# Substitutions in a nanobody against a single-stranded DNA-binding protein

A glutamate sits on a strand of the target, its negative charge set among hydrophobic side chains and close to a short helix. The target is a single-stranded DNA-binding protein from Betaproteobacteria, and the binder is a nanobody. Every structure and outcome here is a prediction, with no measured affinity behind it.

Target sequence: MSTPQEAIKLNLKPNQSVLRGRVNTIRKSEEFFYTEVTLPAPDEYSPPATVEVRSKKRIGQSGETIECLVSCGGYRGKSFVYTDKETGERFSRRPVVNSYYALED

Starting nanobody: QVQLVESGGGLVQPGGRLRLSCAASGFTRSILLTQWYRQSPGTERELVAAILIIIGQSDYGDSVKGRFTISRDNAKTTVYLEMNSLKPEDTATYYCSAYVLGKWYWGRGTQVTVSS

Predicted starting complex, target first:
Amino acid sequence: MSTPQEAIKLNLKPNQSVLRGRVNTIRKSEEFFYTEVTLPAPDEYSPPATVEVRSKKRIGQSGETIECLVSCGGYRGKSFVYTDKETGERFSRRPVVNSYYALED
Amino acid sequence: QVQLVESGGGLVQPGGRLRLSCAASGFTRSILLTQWYRQSPGTERELVAAILIIIGQSDYGDSVKGRFTISRDNAKTTVYLEMNSLKPEDTATYYCSAYVLGKWYWGRGTQVTVSS
Repeated sequence: MSTPQEAIKLNLKPNQSVLRGRVNTIRKSEEFFYTEVTLPAPDEYSPPATVEVRSKKRIGQSGETIECLVSCGGYRGKSFVYTDKETGERFSRRPVVNSYYALED
Repeated sequence: QVQLVESGGGLVQPGGRLRLSCAASGFTRSILLTQWYRQSPGTERELVAAILIIIGQSDYGDSVKGRFTISRDNAKTTVYLEMNSLKPEDTATYYCSAYVLGKWYWGRGTQVTVSS
């Protein structure tokens, strides 16, 4: 048990992770910053993913490569109603929104 | 890059205490994790303690739980290992290591000797 990568895994609690990527844009809304981060492509045949990290403090600047401790979370979004054009049936949905929350001291 | 310098090692009697310091310089605000390892002749290198720098979350090897405490200063540039109730088995060279953006940096080590 001397590999550095295994030490990181032992120190993380469930539903915690490290995101590494390049900061694209940052917006502030009310008490939080929302930082768009482009993650490395998982392989040469896959596109890079883009995720959003919520934090109380600014976690980087545009163009910067960062590593950020996050908890994996989410919430139910607002309800909305839509109508199936084929059948005329009305539906109500509350989507789940996945989210990453920066761990801050 | 990041440079790490350990200090605080020395000779101490069984039951004594020491405080090791790991001072970081360079791109220190990007340090995610700092850990202490130790190694003595005839043994494998052993993870002693680890701390996630930003949130202070720590973990310990089984052999030192309850006796050692890892911490960091307010600036998060120095990490400490407070060693209490020291035993002859704790005799080793102690190394500080830091994880920064996919790379590990190591100090040169500091000697701790526990002997009567």

Numbering runs sequentially along each chain and follows no antibody scheme. Substitutions are always in the binder, and each trial is compared with the parent, the best design so far.

## I51L, L52N and I55T

All three lie in CDR2. Ile51 grazes the target's helix residue Asn11. Leu52 packs against Asn11 and Leu69 and makes a backbone hydrogen bond to Asn11, while Ile55 rests on the target's Leu103 and Glu104. Is this variant predicted to be the better binder?

No, it is predicted to be far worse, and no reliable pose emerges. Two hydrophobic side chains become polar, which plausibly costs packing against the target's leucines, though no single substitution can be blamed.

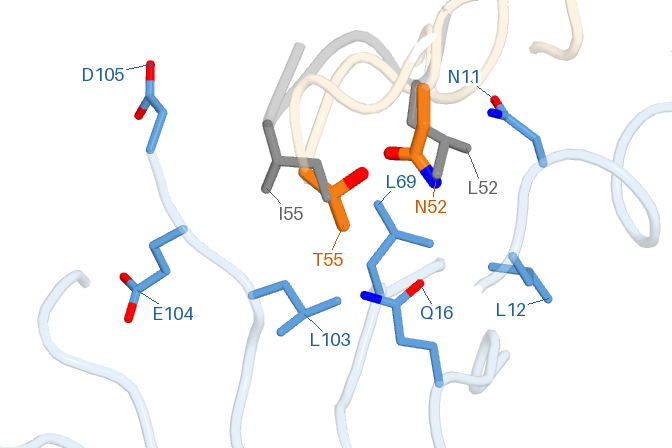
L52N and I55T, laid onto the parent's pose near target Asn11, Leu69, Leu103 and Glu104, with old side chains gray, new ones orange and target residues blue. These views use one predicted model apiece and draw its polar contacts as dashes; the discussion ignores those that don't recur across predictions.

## I51R, L52V and Y99F

Ile51 and Leu52 again start beside the target's Asn11. In CDR3, Tyr99 packs on the target's Ile8 and Glu67 and hydrogen-bonds to that glutamate. Could I order this variant without expecting to lose binding?

No, predicted binding drops sharply, and the complex cannot be modelled with confidence. Valine has less reach than leucine, phenylalanine lacks tyrosine's hydroxyl, and arginine adds bulk and charge. Any of these could contribute.

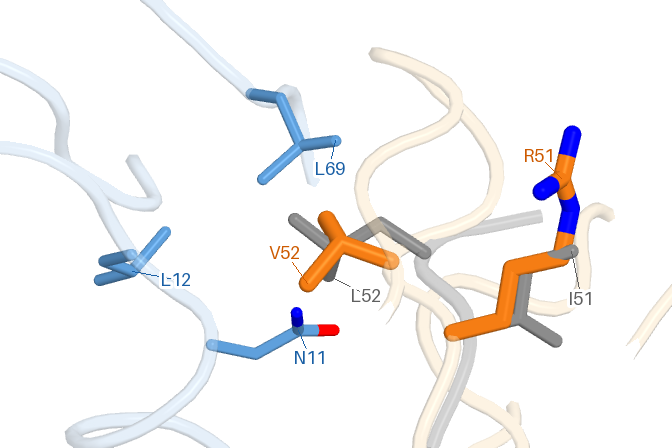
L52V and I51R, laid onto the parent's pose, with target Asn11, Leu12 and Leu69.

## S58A

Ser58 in CDR2 only brushes the target's Asn11. With alanine swapped in, does the binder hold on any differently?

Not really; the predicted hold is about the same. Ala58 brushes Asn11 too, and the binder's Ile54 picks up packing on the target's Glu104. The serine hydroxyl seems to contribute little here. The parent stays.

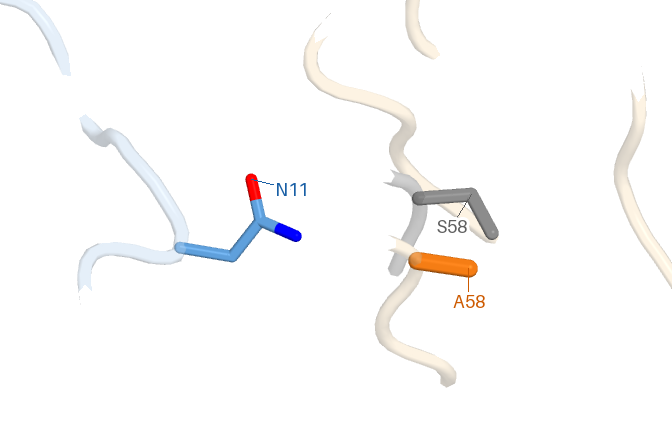
S58A beside target Asn11.

## R29H and L101F

Arg29 in CDR1 forms a salt bridge with the target's Glu64. Leu101 in CDR3 lies along the target's strand residues Thr65, Ile66 and Glu67, with a backbone hydrogen bond to Glu67. Is a colleague right to expect poorer binding from this pair?

No, predicted binding is comparable. His29 has no lasting contact, while Phe101 keeps leucine's contacts and also reaches the target's Arg20. The binder's Leu52 and Tyr99 add packing on Leu12 and Leu10, respectively. Extra packing may offset the lost salt bridge, or neither may matter much. The parent is retained.

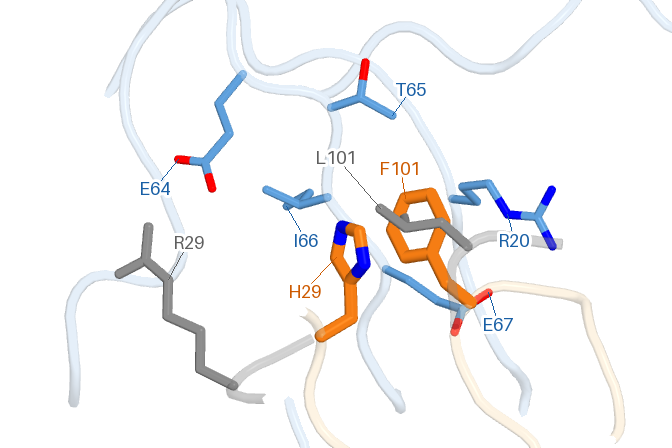
L101F and R29H with target Arg20 and Glu64 through Glu67.

## L101T

Threonine now replaces the leucine lying along the target's Thr65, Ile66 and Glu67. Is the variant predicted to bind more strongly?

No, it appears to bind more weakly, and its placement is uncertain. Because this substitution stands alone, the loss belongs to position 101. A short, polar side chain probably covers the strand too poorly.

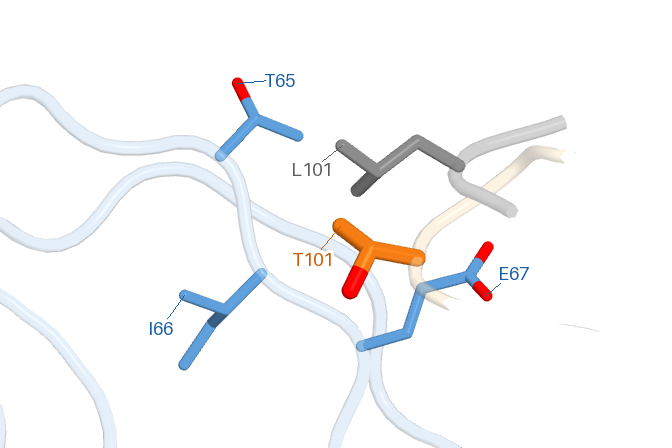
L101T with target Thr65, Ile66 and Glu67.

## I55M, Q57N and Y99F

Ile55 packs on the target's Leu103 and Glu104, and Tyr99 meets Ile8 and Glu67. Gln57 in CDR2 hydrogen-bonds to the target's Asn11 backbone and to Gln16, and leans on Lys13. Does this combination give a better predicted binder?

No, it comes out far worse, without a trustworthy pose. Each substitution looks conservative, but together they disturb three separate contact patches. Their individual effects cannot be separated.

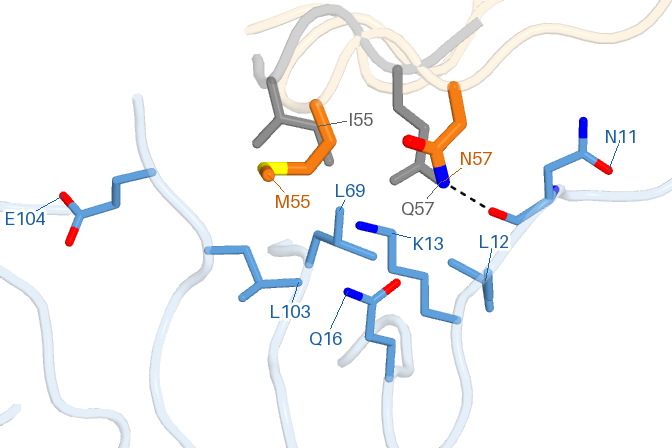
Q57N and I55M with target Asn11, Lys13, Gln16, Leu103 and Glu104.

## R29P, V100A and G102L

Arg29 pairs with the target's Glu64. In CDR3, Val100 skims the target's Glu67, and Gly102 skims Arg20 and Glu67. Can I order this one and expect binding to hold?

No, binding likely drops, and the model finds no dependable pose. Besides the loss of arginine's charge, adding a proline and removing a glycine both restrict the backbone, so altered loop shapes are a possible cause.

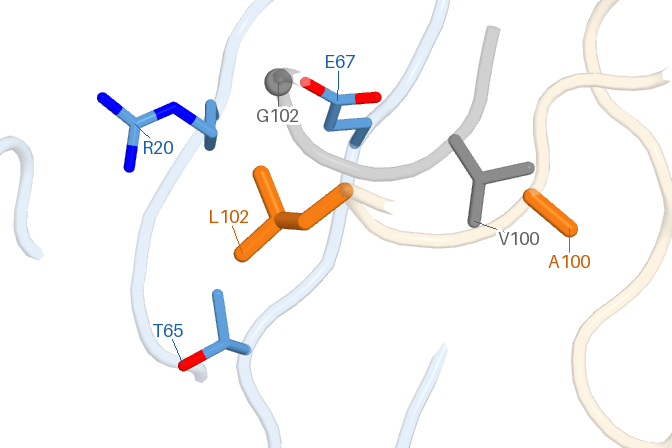
G102L and V100A with target Arg20, Thr65 and Glu67.

## I54A and V100Q

Ile54 in CDR2 lightly touches the target's terminal residues Leu103, Glu104 and Asp105. Val100 has only marginal contact with Glu67. Does swapping in this pair change the hold?

Yes, it is predicted to hold on better. Ala54 makes a backbone-to-backbone hydrogen bond with Asp105, Gln100 still only skims Glu67, and the binder's Trp104 loses its packing on the target's Pro4. A smaller side chain may let CDR2 approach the target's tail, although neither substitution is tested alone. Both pass into the new parent.

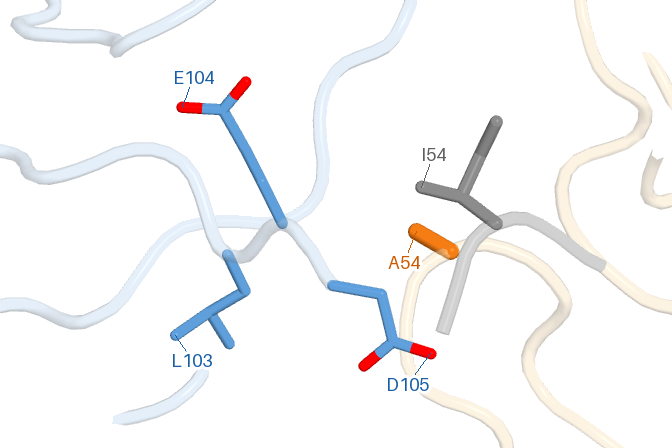
I54A with target Leu103, Glu104 and Asp105.

## L52I, Y99F and W104M

In this parent, Leu52 packs on the target's Leu69, Tyr99 packs on and hydrogen-bonds to Glu67, and Trp104 in CDR3 grazes Gln5. My colleague expects poorer binding from these three substitutions. Is that so?

Yes, predicted binding is much poorer. Ile52 makes only glancing contact with Asn11, Leu12 and Leu69. Phe99 and Met104 both settle on the target's Ile8, and the bonds from position 99 to Glu67 and from Gln57 to Gln16 disappear. Isoleucine's earlier branching may fit less well, but the missing hydroxyl is also a candidate.

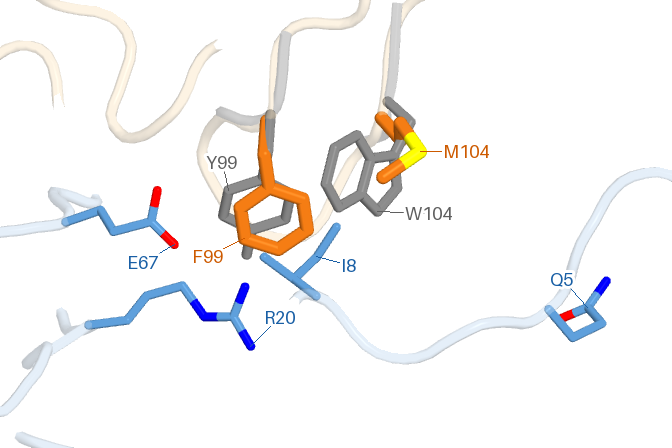
Y99F and W104M with target Gln5, Ile8, Arg20 and Glu67.

## R29G and Q57E

Arg29 bridges to the target's Glu64, while Gln57 engages Asn11, Lys13 and Gln16. Is this variant predicted to bind more strongly?

No, it appears to bind far more weakly. Gly29 makes no stable contact, and Glu57 merely brushes Asn11 and Lys13. The binder's Leu33 gains packing on Ile8, but Ala54 loses Asp105 and Ile55 loses Glu104. Glutamate cannot donate a hydrogen bond to a backbone carbonyl as glutamine can, which may loosen CDR2. Glycine could also unsettle CDR1.

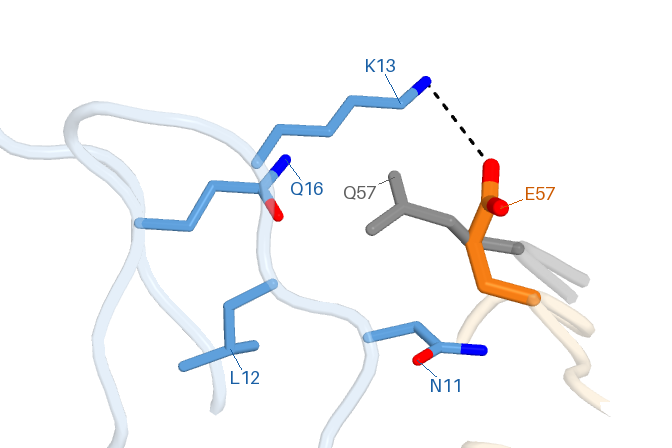
Q57E with target Asn11, Leu12, Lys13 and Gln16.

## S58A and Y99K

Ser58 grazes the target's Asn11, and Tyr99 lies against Glu67, sharing a hydrogen bond with it. Is this the better predicted binder?

No, it is predicted to be worse. Ala58 drifts out of contact, and Lys99 scarcely reaches Glu67 despite their opposite charges. New contacts to Glu67 from the binder's Leu32 and Gly102 backbone do not rescue it. Since S58A alone was neutral in an earlier parent, losing the tyrosine is the likelier cause.

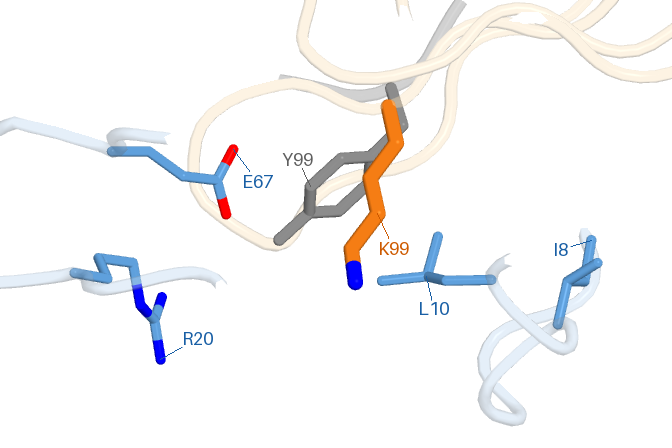
Y99K with target Ile8, Leu10, Arg20 and Glu67.

## W104T

The binder's bulky Trp104 makes just a fleeting contact with Gln5 in the target's helix. Could I order W104T without expecting a loss?

Yes, predicted binding improves, and W104T joins the parent. Thr104 only grazes Ile8. Elsewhere, the binder's Leu32 packs on Glu67 and its framework Arg45 forms a salt bridge with the target's Glu6, while Tyr99 lets go of Glu67 altogether. Removing a large, underused ring may allow the interface to resettle. Evidently the Tyr99 bond to Glu67 is dispensable in this model.

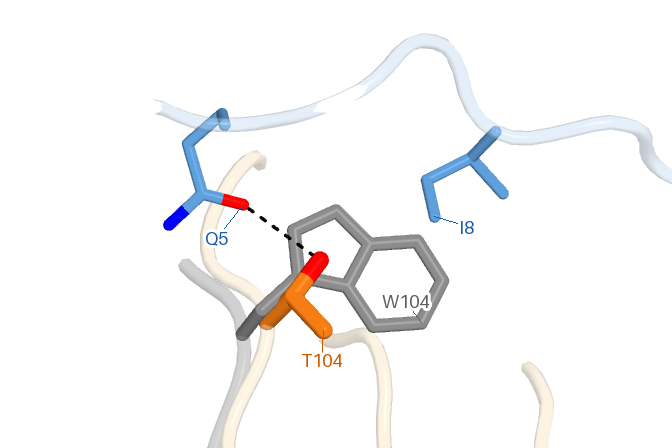
W104T with target Gln5 and Ile8.

## T34A, Q57N and L101F

Thr34 in CDR1 has no regular target contact. Gln57 makes two hydrogen bonds with the target's Asn11 and also contacts Lys13 and Gln16. Leu101 packs on Ile66 and Glu67, with its backbone bonded to Glu67. Does this trio change the hold?

Yes, the predicted hold is better, and all three are carried forward. Ala34 remains out of contact, Asn57 keeps only the bond to the Asn11 backbone, and Phe101 adds Thr65 to leucine's contacts.

The pose also shifts. The binder's Leu32 gains the target's Ile8 and Leu69, and Leu33 trades Leu10 for Pro4, while Arg45 loses Glu6 and Asp59 loses Asn11. Broader hydrophobic packing may explain the gain, but the credit belongs to the combination.

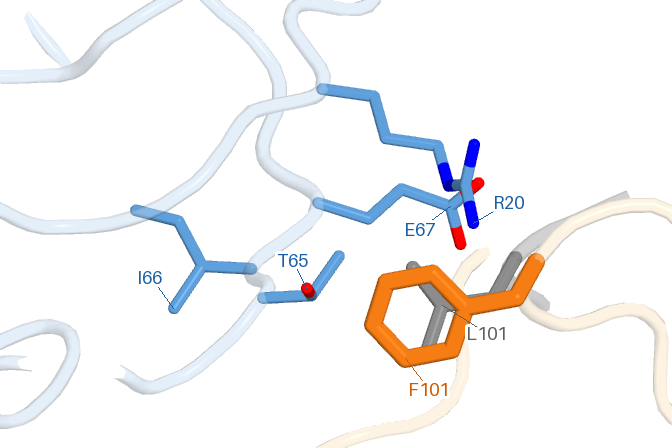
L101F with target Arg20, Thr65, Ile66 and Glu67.

## L52N and F101E

Leu52 now nestles among the target's Ile8, Asn11, Leu12 and Leu69, and Phe101 covers Thr65 through Glu67. Is a colleague justified in expecting poorer binding?

Yes, the prediction is far poorer, with no credible pose. Asparagine puts a polar group into a largely hydrophobic patch, and glutamate would bring negative charge next to the target's Glu67. Either could be costly.

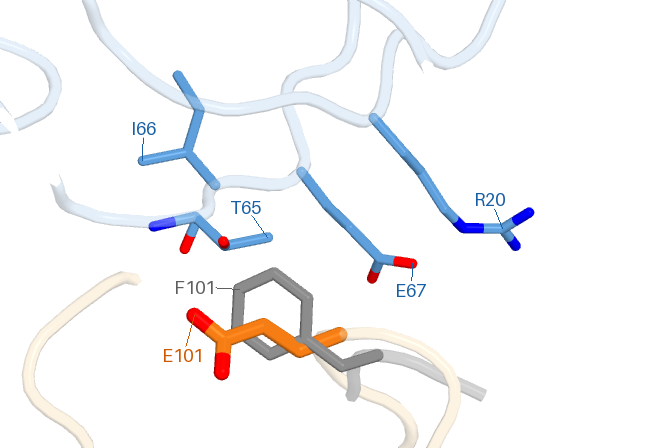
F101E with target Arg20, Thr65, Ile66 and Glu67.

## S58A and F101L

Ser58 now makes a backbone hydrogen bond to the target's Asn11, and Phe101 spans Thr65, Ile66 and Glu67. Is this variant predicted to bind more strongly?

No, it appears weaker. Both backbone bonds, to Asn11 and Glu67, survive. Leu101 touches Arg20 but gives up Thr65, and the binder's Ile55 loses Glu104. The earlier neutrality of S58A suggests that this pose prefers phenylalanine at 101, though the two substitutions are not separated here.

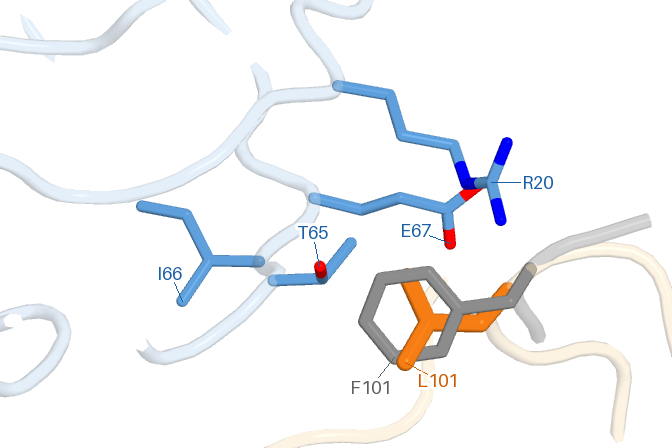
F101L with target Arg20, Thr65, Ile66 and Glu67.

## F101Y

This adds one hydroxyl to the ring lying over the target's Thr65, Ile66 and Glu67. Is the tyrosine variant predicted to be the better binder?

No, it is predicted to be worse. Tyr101 keeps Ile66, Glu67 and the backbone bond but loses Thr65, and Ile55 again slips off Glu104. The hydroxyl finds no hydrogen-bond partner on the target and may displace the ring.

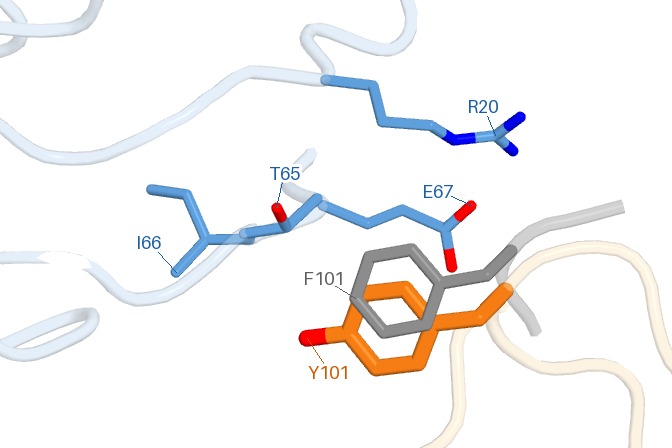
F101Y with target Arg20, Thr65, Ile66 and Glu67.

## The resulting design

The best design carries T34A, I54A, Q57N, V100Q, L101F and W104T. It is predicted to bind far better than the starting nanobody, with a confidently modelled interface.

Final sequence: QVQLVESGGGLVQPGGRLRLSCAASGFTRSILLAQWYRQSPGTERELVAAILIAIGNSDYGDSVKGRFTISRDNAKTTVYLEMNSLKPEDTATYYCSAYQFGKTYWGRGTQVTVSS

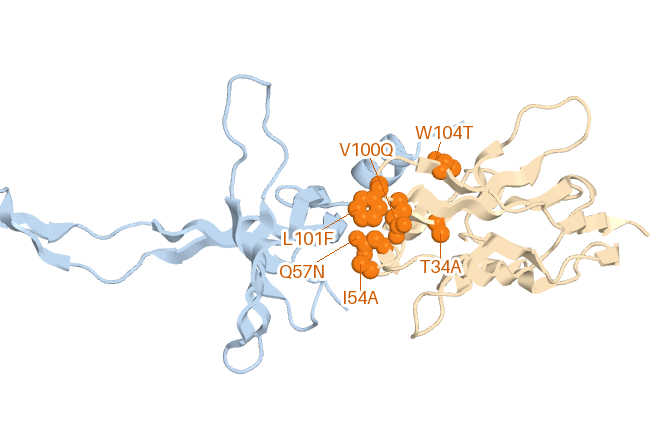
The final complex, with the target pale blue, the binder pale orange and side chains that differ from the start as orange spheres.

## What this target wants from a binder

The predictions favor a hydrophobic center. The binder's Leu32, Leu33 and Leu52 cover the target's helix around Ile8 and its strand residues Val18 and Leu69, while Ile55 reaches Leu69, Leu103 and Glu104. Every replacement of Leu52 fares badly, though always alongside other substitutions.

Position 101 bonds to the target's Glu67 through its backbone and does best with a large nonpolar side chain, phenylalanine in the final pose. Threonine and tyrosine each lower predicted binding, and glutamate looks unpromising. Tyrosine is the safest choice at 99, where it ends up packing on Pro4 and Ile8 and bonding to Gln5.

Polar contacts complete the interface. The binder's Asn57 and Ser58 bond to the target's Asn11, Tyr37 to the Ser2 backbone, Arg29 to Glu64, and Arg72 and Lys76 to Asp105, although Lys76 also lies near the like-charged target Lys57. The models favor a neutral amide at binder position 57, threonine over tryptophan at 104 and, less certainly, a small residue at 54. They caution against polar side chains in the hydrophobic center and acidic ones at 57 or 101.